# Binder variants against a DUF2384 domain-containing protein

Target, a DUF2384 domain-containing protein from Gammaproteobacteria: MTVSRGDFQLSPEQRRFRDLITPYSYLTRYWDWEARCLDEPGLEQAMGVFSHGERIMAAFFRNVWCGSDQAPLGLVDAVRTLDSEDLAIIVGWMRDPFFP

Starting minibinder: SLPFTLEELAELLRLFIAGKVEEAERRIQELIKELTASEAKEVLKFLVKFSKENGIGVSAVYADNGKELRIKFRKGEKVIRVRIKVVPN

Predicted starting complex, target first:
Amino acid sequence: MTVSRGDFQLSPEQRRFRDLITPYSYLTRYWDWEARCLDEPGLEQAMGVFSHGERIMAAFFRNVWCGSDQAPLGLVDAVRTLDSEDLAIIVGWMRDPFFP
Amino acid sequence: SLPFTLEELAELLRLFIAGKVEEAERRIQELIKELTASEAKEVLKFLVKFSKENGIGVSAVYADNGKELRIKFRKGEKVIRVRIKVVPN
Repeated sequence: MTVSRGDFQLSPEQRRFRDLITPYSYLTRYWDWEARCLDEPGLEQAMGVFSHGERIMAAFFRNVWCGSDQAPLGLVDAVRTLDSEDLAIIVGWMRDPFFP
Repeated sequence: SLPFTLEELAELLRLFIAGKVEEAERRIQELIKELTASEAKEVLKFLVKFSKENGIGVSAVYADNGKELRIKFRKGEKVIRVRIKVVPN
């Protein structure tokens, strides 16, 4: 097992979060893993050009990282919009939540 | 330069670790009201190091168009949150 410098600096819950968000390259650029910091203004600006599904995933990861519902995540909206892989990410967190 | 010493911040974080959650939150919030962008980076670097050395969770968000830094400290189920105004250098 190879431990990167970023992995060494993250808490176990923050590593779970990073592993979960890693496939979403259009989101991960707004997290500075060394500083353990989200650039929310940068993400908000980028969301202006996201698809509807991408905005839903962005809101989900932002809410989890912040530990609060910064913006409402509409369950019906999510179910209608997201493909099965994206929905599984959200449902999986709801079934076994962690707090980064 | 910082408007407080990093050792002052460390002492207050040790209160949090010791279980004095409300006191630590209040006093850290009073200690850090406003930082320049450069000072915020310095504080974050210190907090990441402190987090590793002391086994607590530290995560942050720049909000309000970069004018606010929100920091969350976690030990087990205990959490404190601090909001810091960020001003230009």

All structures and binding effects here are computed, and none has been checked by experiment.

## Round 1: p.Ser59Leu, p.Ala60Trp, p.Arg74Gly

Problem: Binder Ser59 rests on target Trp65, Ala60 pairs backbones with target Arg36 and Leu38, and Arg74 grazes target Phe99 and Pro100. True or false: these swaps weaken binding.

Solution: True, predicted binding weakens. No reliable pose emerges, though bulkier side chains may obstruct strand pairing.

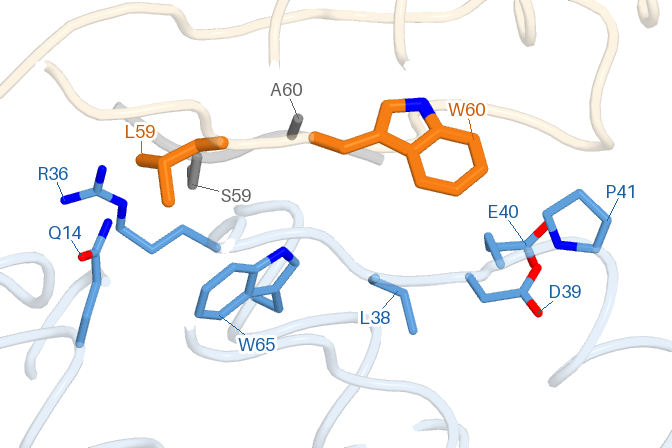
Swaps p.Ala60Trp and p.Ser59Leu (old side chains gray, new orange) near target Arg36, Leu38 and Trp65 (blue). The close-ups each come from a single predicted structure, whose polar contacts are dashed; the description keeps to bonds found in a majority of the models.

## Round 2: p.Gly57Thr

Problem: Gly57, in the binder's first strand, has no lasting target contact. Does binding get worse or better with threonine?

Solution: Far better, by prediction, and this variant becomes the incumbent. Thr57 nestles against target Ser11 and Gln14, probably filling space glycine leaves empty. Binder Leu44 also meets target Cys37, while Ser51 loses its hydrogen bond to target Arg36.

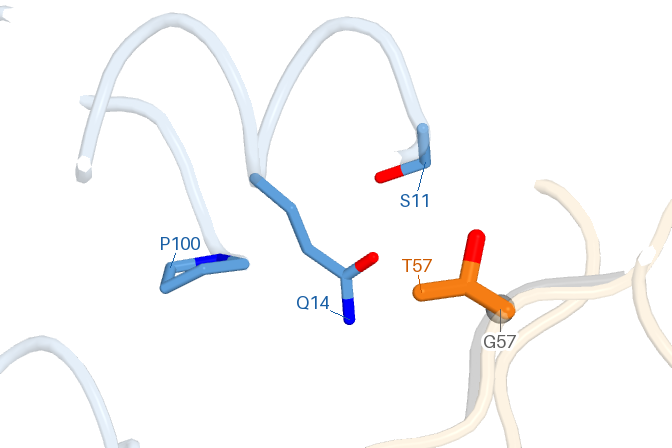
Swap p.Gly57Thr with target Ser11, Gln14 and Pro100.

## Round 3: p.Leu44Gly, p.Leu69Pro, p.Arg74Gly

Problem: Binder Leu44 leans on target Cys37, which Leu69 skims; Arg74 grazes target Phe99 and Pro100. Say what these swaps do to the interaction.

Solution: They greatly loosen the modeled interaction, leaving no dependable pose. Glycine in a helix and proline in a strand may destabilize the binder.

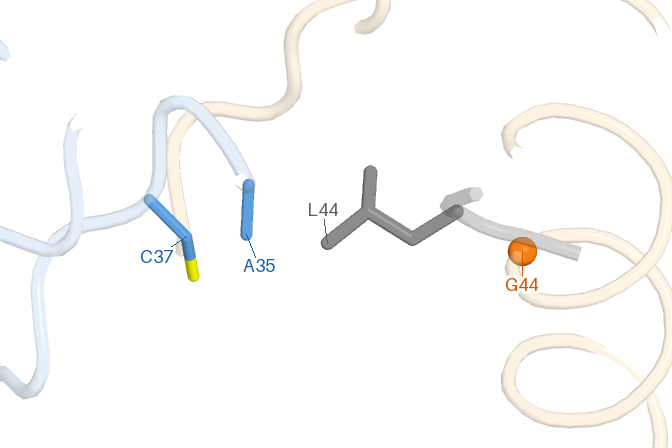
Swap p.Leu44Gly with target Ala35 and Cys37.

## Round 4: p.Ala60Glu

Problem: Binder Ala60 sits in the paired strand, against target Cys37. Is glutamate deleterious to binding?

Solution: Yes, the predicted harm is large. The pose is uncertain, but burying a charge here is probably costly.

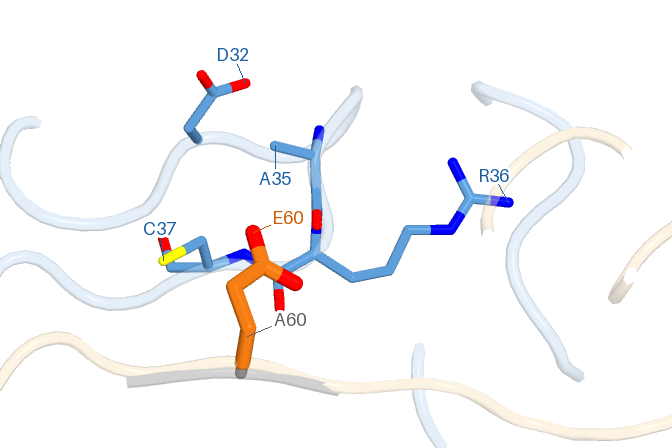
Swap p.Ala60Glu, laid onto the earlier pose, with target Asp32, Ala35, Arg36 and Cys37.

## Round 5: p.Leu44Met, p.Val58Gln

Problem: Binder Leu44 touches target Cys37, and Val58's backbone hydrogen-bonds to target Gln14. Should these swaps be avoided?

Solution: Yes, computed binding drops sharply. Met44 contacts target Ala35, and Gln58 adds contacts with target Ala35 and Arg36. However, binder Lys72 and Arg81 lose bonds to the backbones of target Trp65 and Cys66, suggesting an unfavorable shift in seating.

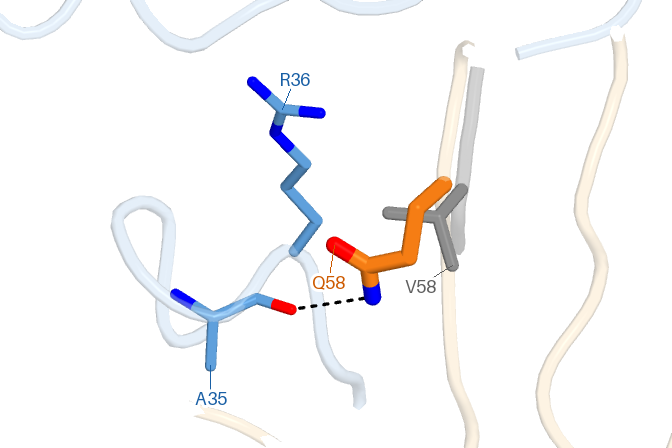
Swap p.Val58Gln with target Ala35 and Arg36.

## Round 6: p.Lys52Glu, p.Ser59Ala, p.Tyr62Met

Problem: Binder Lys52, Ser59 and Tyr62 lie against target Gln9, Trp65 and Cys37, respectively. True or false: these swaps weaken binding.

Solution: False, predicted binding is much stronger, and all three join the incumbent. Helical Glu52 forms a salt bridge with target Arg36, Ala59 still touches target Trp65, and Met62 preserves backbone pairing with target Leu38 and Glu40. The charge reversal plausibly helps, but no swap is tested alone.

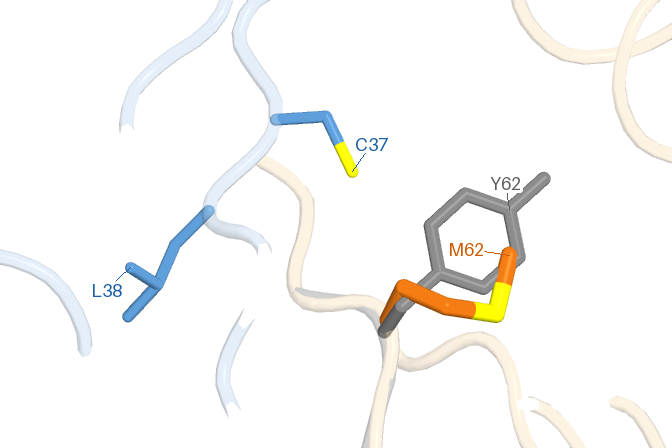
Swap p.Tyr62Met with target Cys37 and Leu38.

## Round 7: p.Ala60Ile

Problem: Binder Ala60 touches target Cys37 amid the backbone pairing. Does isoleucine make binding worse or better?

Solution: Much worse, in the model. Ile60 keeps those contacts, but binder Leu44 and Val48 leave target Ala35, and Leu44 also leaves target Cys37. The branched side chain may push their helix away.

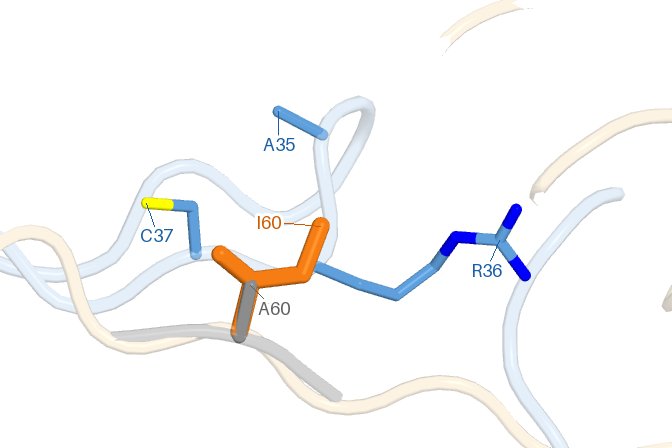
Swap p.Ala60Ile with target Ala35, Arg36 and Cys37.

## Round 8: p.Val48Tyr

Problem: Val48, in the binder's third helix, rests on target Ala35 and Arg36. Say what tyrosine does to the interaction.

Solution: It loosens the predicted interaction considerably. Tyr48 hydrogen-bonds to the target backbone from Glu34 to Arg36, yet binder Leu44 and Glu52 lose packing contacts. The ring may be too large for this seam.

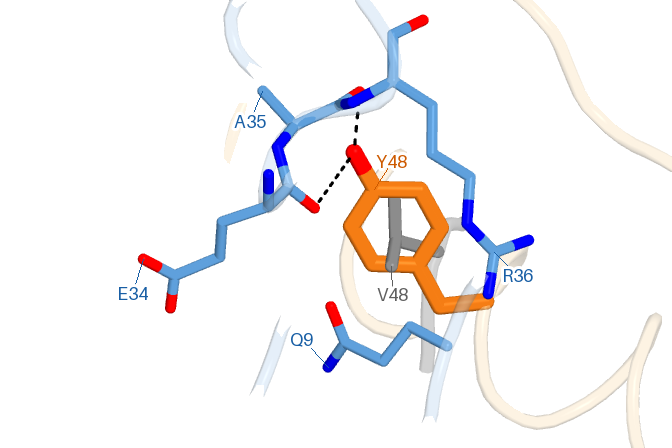
Swap p.Val48Tyr with target Gln9, Glu34, Ala35 and Arg36.

## Round 9: p.Met62Tyr, p.Ala63Glu, p.Leu69Ala

Problem: Binder Met62 pairs with target Leu38 and Glu40, Ala63 brushes target Glu40 and Pro41, and Leu69 skims target Cys37. Is this combination deleterious?

Solution: Yes, severely so by prediction, with no trustworthy pose. Earlier incumbents accommodate Tyr62, so likelier causes are Glu63 repelling target Glu40 or Ala69 weakening the binder's fold.

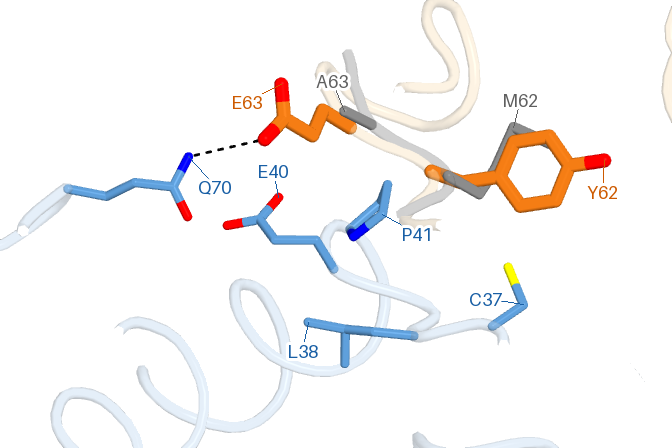
Swaps p.Met62Tyr and p.Ala63Glu with target Leu38, Glu40 and Pro41.

## Round 10: p.Arg74Ile

Problem: Binder Arg74 now lies against target Phe99 and hydrogen-bonds to its backbone. Should isoleucine be avoided?

Solution: Yes, expected binding drops. Ile74 only grazes target Pro100, and binder Lys72 and Arg81 each lose a bond to the target backbone. A long hydrogen-bond donor seems better suited here.

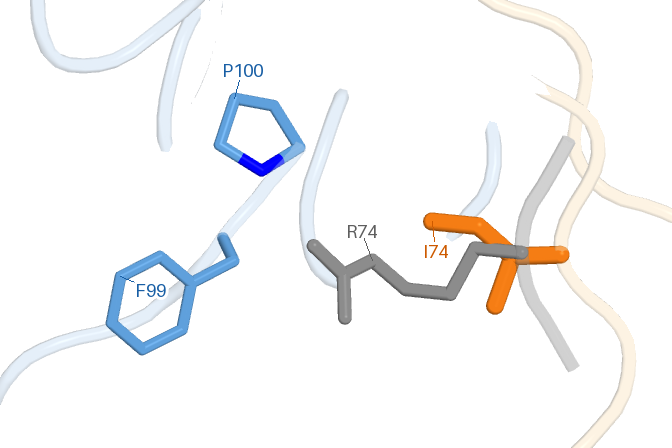
Swap p.Arg74Ile with target Phe99 and Pro100.

## Round 11: p.Ser1Gly, p.Ala60Ile, p.Met62Arg

Problem: Binder Ser1 has no stable target contact, while Ala60 and Met62 pair with the target strand. True or false: these swaps weaken binding.

Solution: True, modeled binding weakens. Arg62 gains a salt bridge with target Asp39, but binder Leu44 and Val48 lose the same contacts as in round 7, which may outweigh it.

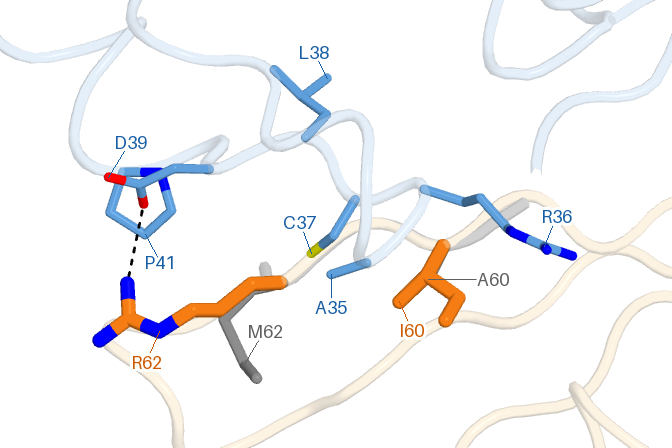
Swaps p.Ala60Ile and p.Met62Arg with target Ala35, Cys37 and Asp39.

## Round 12: p.Ala60Ile, p.Leu69Tyr

Problem: Binder Ala60 presses on target Cys37, which Leu69, in the binder's second strand, scarcely reaches. Does this pair make binding worse or better?

Solution: Better, by prediction, and both enter the incumbent. Binder Met62 gains contact with target Asp39 and Pro41, and Arg70 forms a salt bridge with target Glu40, although the helix again loses contacts.

Only Tyr69 distinguishes this variant from round 7, yet it has no steady target contact. The largely similar interfaces leave the reversal unexplained; Tyr69 may help the binder accommodate Ile60 internally.

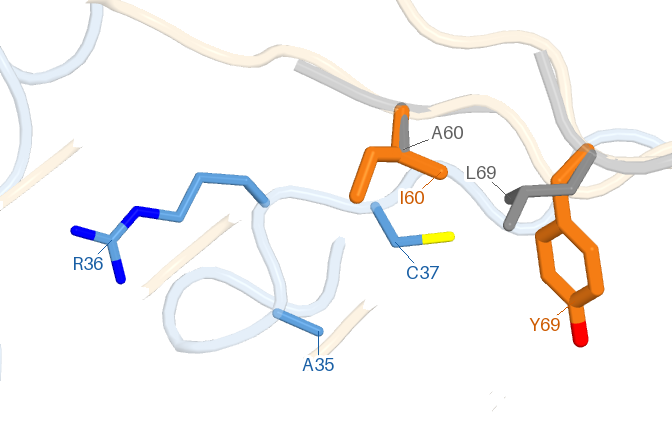
Swaps p.Ala60Ile and p.Leu69Tyr with target Ala35, Arg36 and Cys37.

## Round 13: p.Glu52Leu, p.Lys72Asn, p.Arg74His

Problem: Binder Glu52 engages target Gln9 and Arg36, Lys72 bonds to the backbones of target Trp65 and Pro100, and Arg74 touches target Phe99. Say what these swaps do to the interaction.

Solution: They loosen the computed interaction drastically, and no convincing pose remains. Leucine cannot form the salt bridge, and the shorter Asn72 and His74 probably miss their partners.

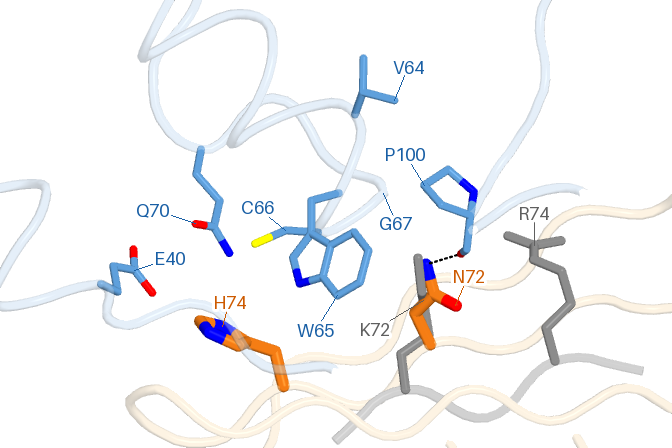
Swaps p.Lys72Asn and p.Arg74His with target Trp65, Cys66 and Pro100.

## Round 14: p.Asp64Ser

Problem: Asp64, in a binder loop, lightly brushes target Pro41. Is serine deleterious to binding?

Solution: No, it is predicted to be about neutral, and the incumbent stays. Ser64 makes the same glancing contact, suggesting a peripheral position.

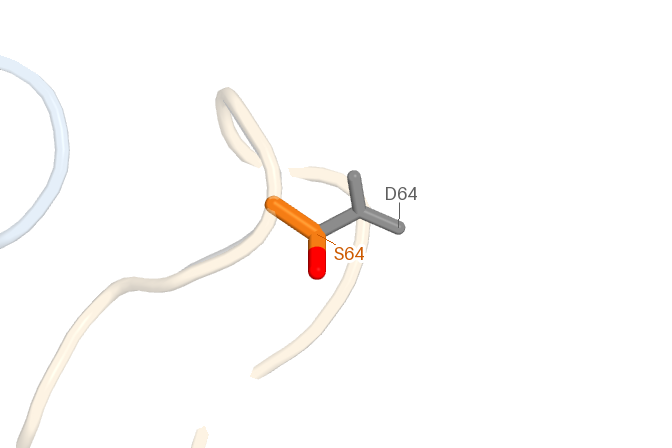
Swap p.Asp64Ser, with no target residue near enough to draw.

## Round 15: p.Thr57Ser, p.Ala59Phe

Problem: Binder Thr57 fits against target Ser11 and Gln14, and Ala59 against target Trp65. Should these swaps be avoided?

Solution: Yes, predicted binding falls steeply. Ser57, lacking threonine's methyl, hardly touches the target. Phe59 spreads over target Gln14, Trp65 and Pro100, but binder Lys72 and Arg81 lose bonds to the target backbone. Both lost packing and crowding may contribute.

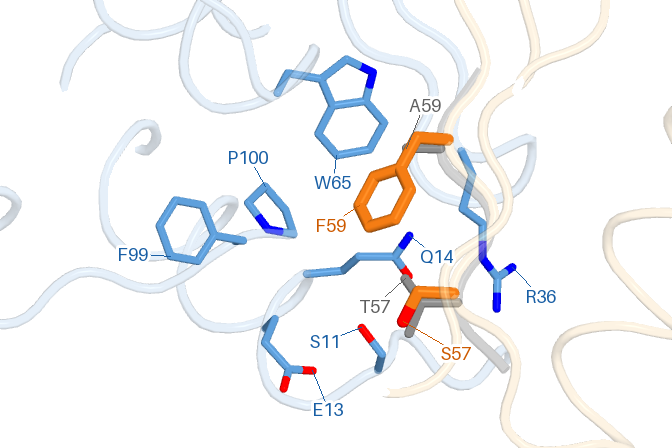
Swaps p.Ala59Phe and p.Thr57Ser with target Ser11, Gln14, Trp65 and Pro100.

## Round 16: p.Val48Tyr, p.Val61Asn, p.Ala63Ile

Problem: Binder Val48 contacts target Arg36, Val61 contacts target Leu38 and Glu40, and Ala63 skims target Glu40 and Pro41. True or false: these swaps weaken binding.

Solution: True, modeled binding is far weaker. Tyr48 bonds to the backbone of target Ala35, while Asn61 and Ile63 engage target Glu40. These gains probably cannot repay the lost salt bridges of binder Glu52 and Arg70.

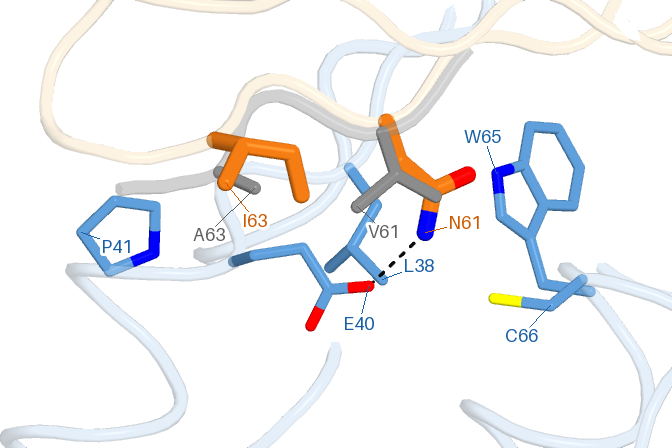
Swaps p.Val61Asn and p.Ala63Ile with target Leu38, Glu40 and Pro41.

## What this target wants

The best design carries p.Lys52Glu, p.Gly57Thr, p.Ser59Ala, p.Ala60Ile, p.Tyr62Met and p.Leu69Tyr, and is predicted to bind far better than the start.

Final sequence: SLPFTLEELAELLRLFIAGKVEEAERRIQELIKELTASEAKEVLKFLVKFSEENGITVAIVMADNGKEYRIKFRKGEKVIRVRIKVVPN

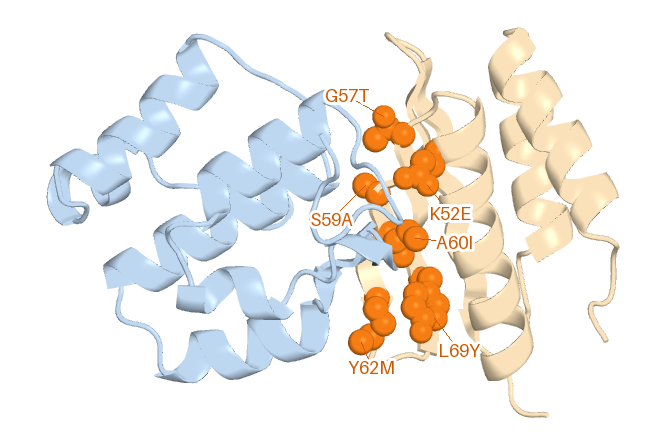
The final complex, with the target pale blue, the binder pale orange and changed side chains as orange spheres.

The predictions favor a binder strand whose positions 60 and 62 pair backbones with target Arg36, Leu38 and Glu40. Along it, they prefer threonine at 57, a small residue at 59, and nonpolar Val61 and Met62, though only Thr57 is tested alone. Position 60 suits alanine, or isoleucine when Tyr69 accompanies it.

Around that strand, they favor compact Val48, acidic Glu52 facing target Arg36, and long basic side chains at binder positions 70, 72, 74 and 81, reaching target Glu40 and the target loops around Trp65 and Phe99.

They disfavor glutamate at binder position 60, tyrosine at 48 and isoleucine at 74, along with combinations that put bulk at 59 or glycine and proline into helices and strands. Added contacts often fail to improve predicted binding when they displace existing salt bridges or hydrogen bonds.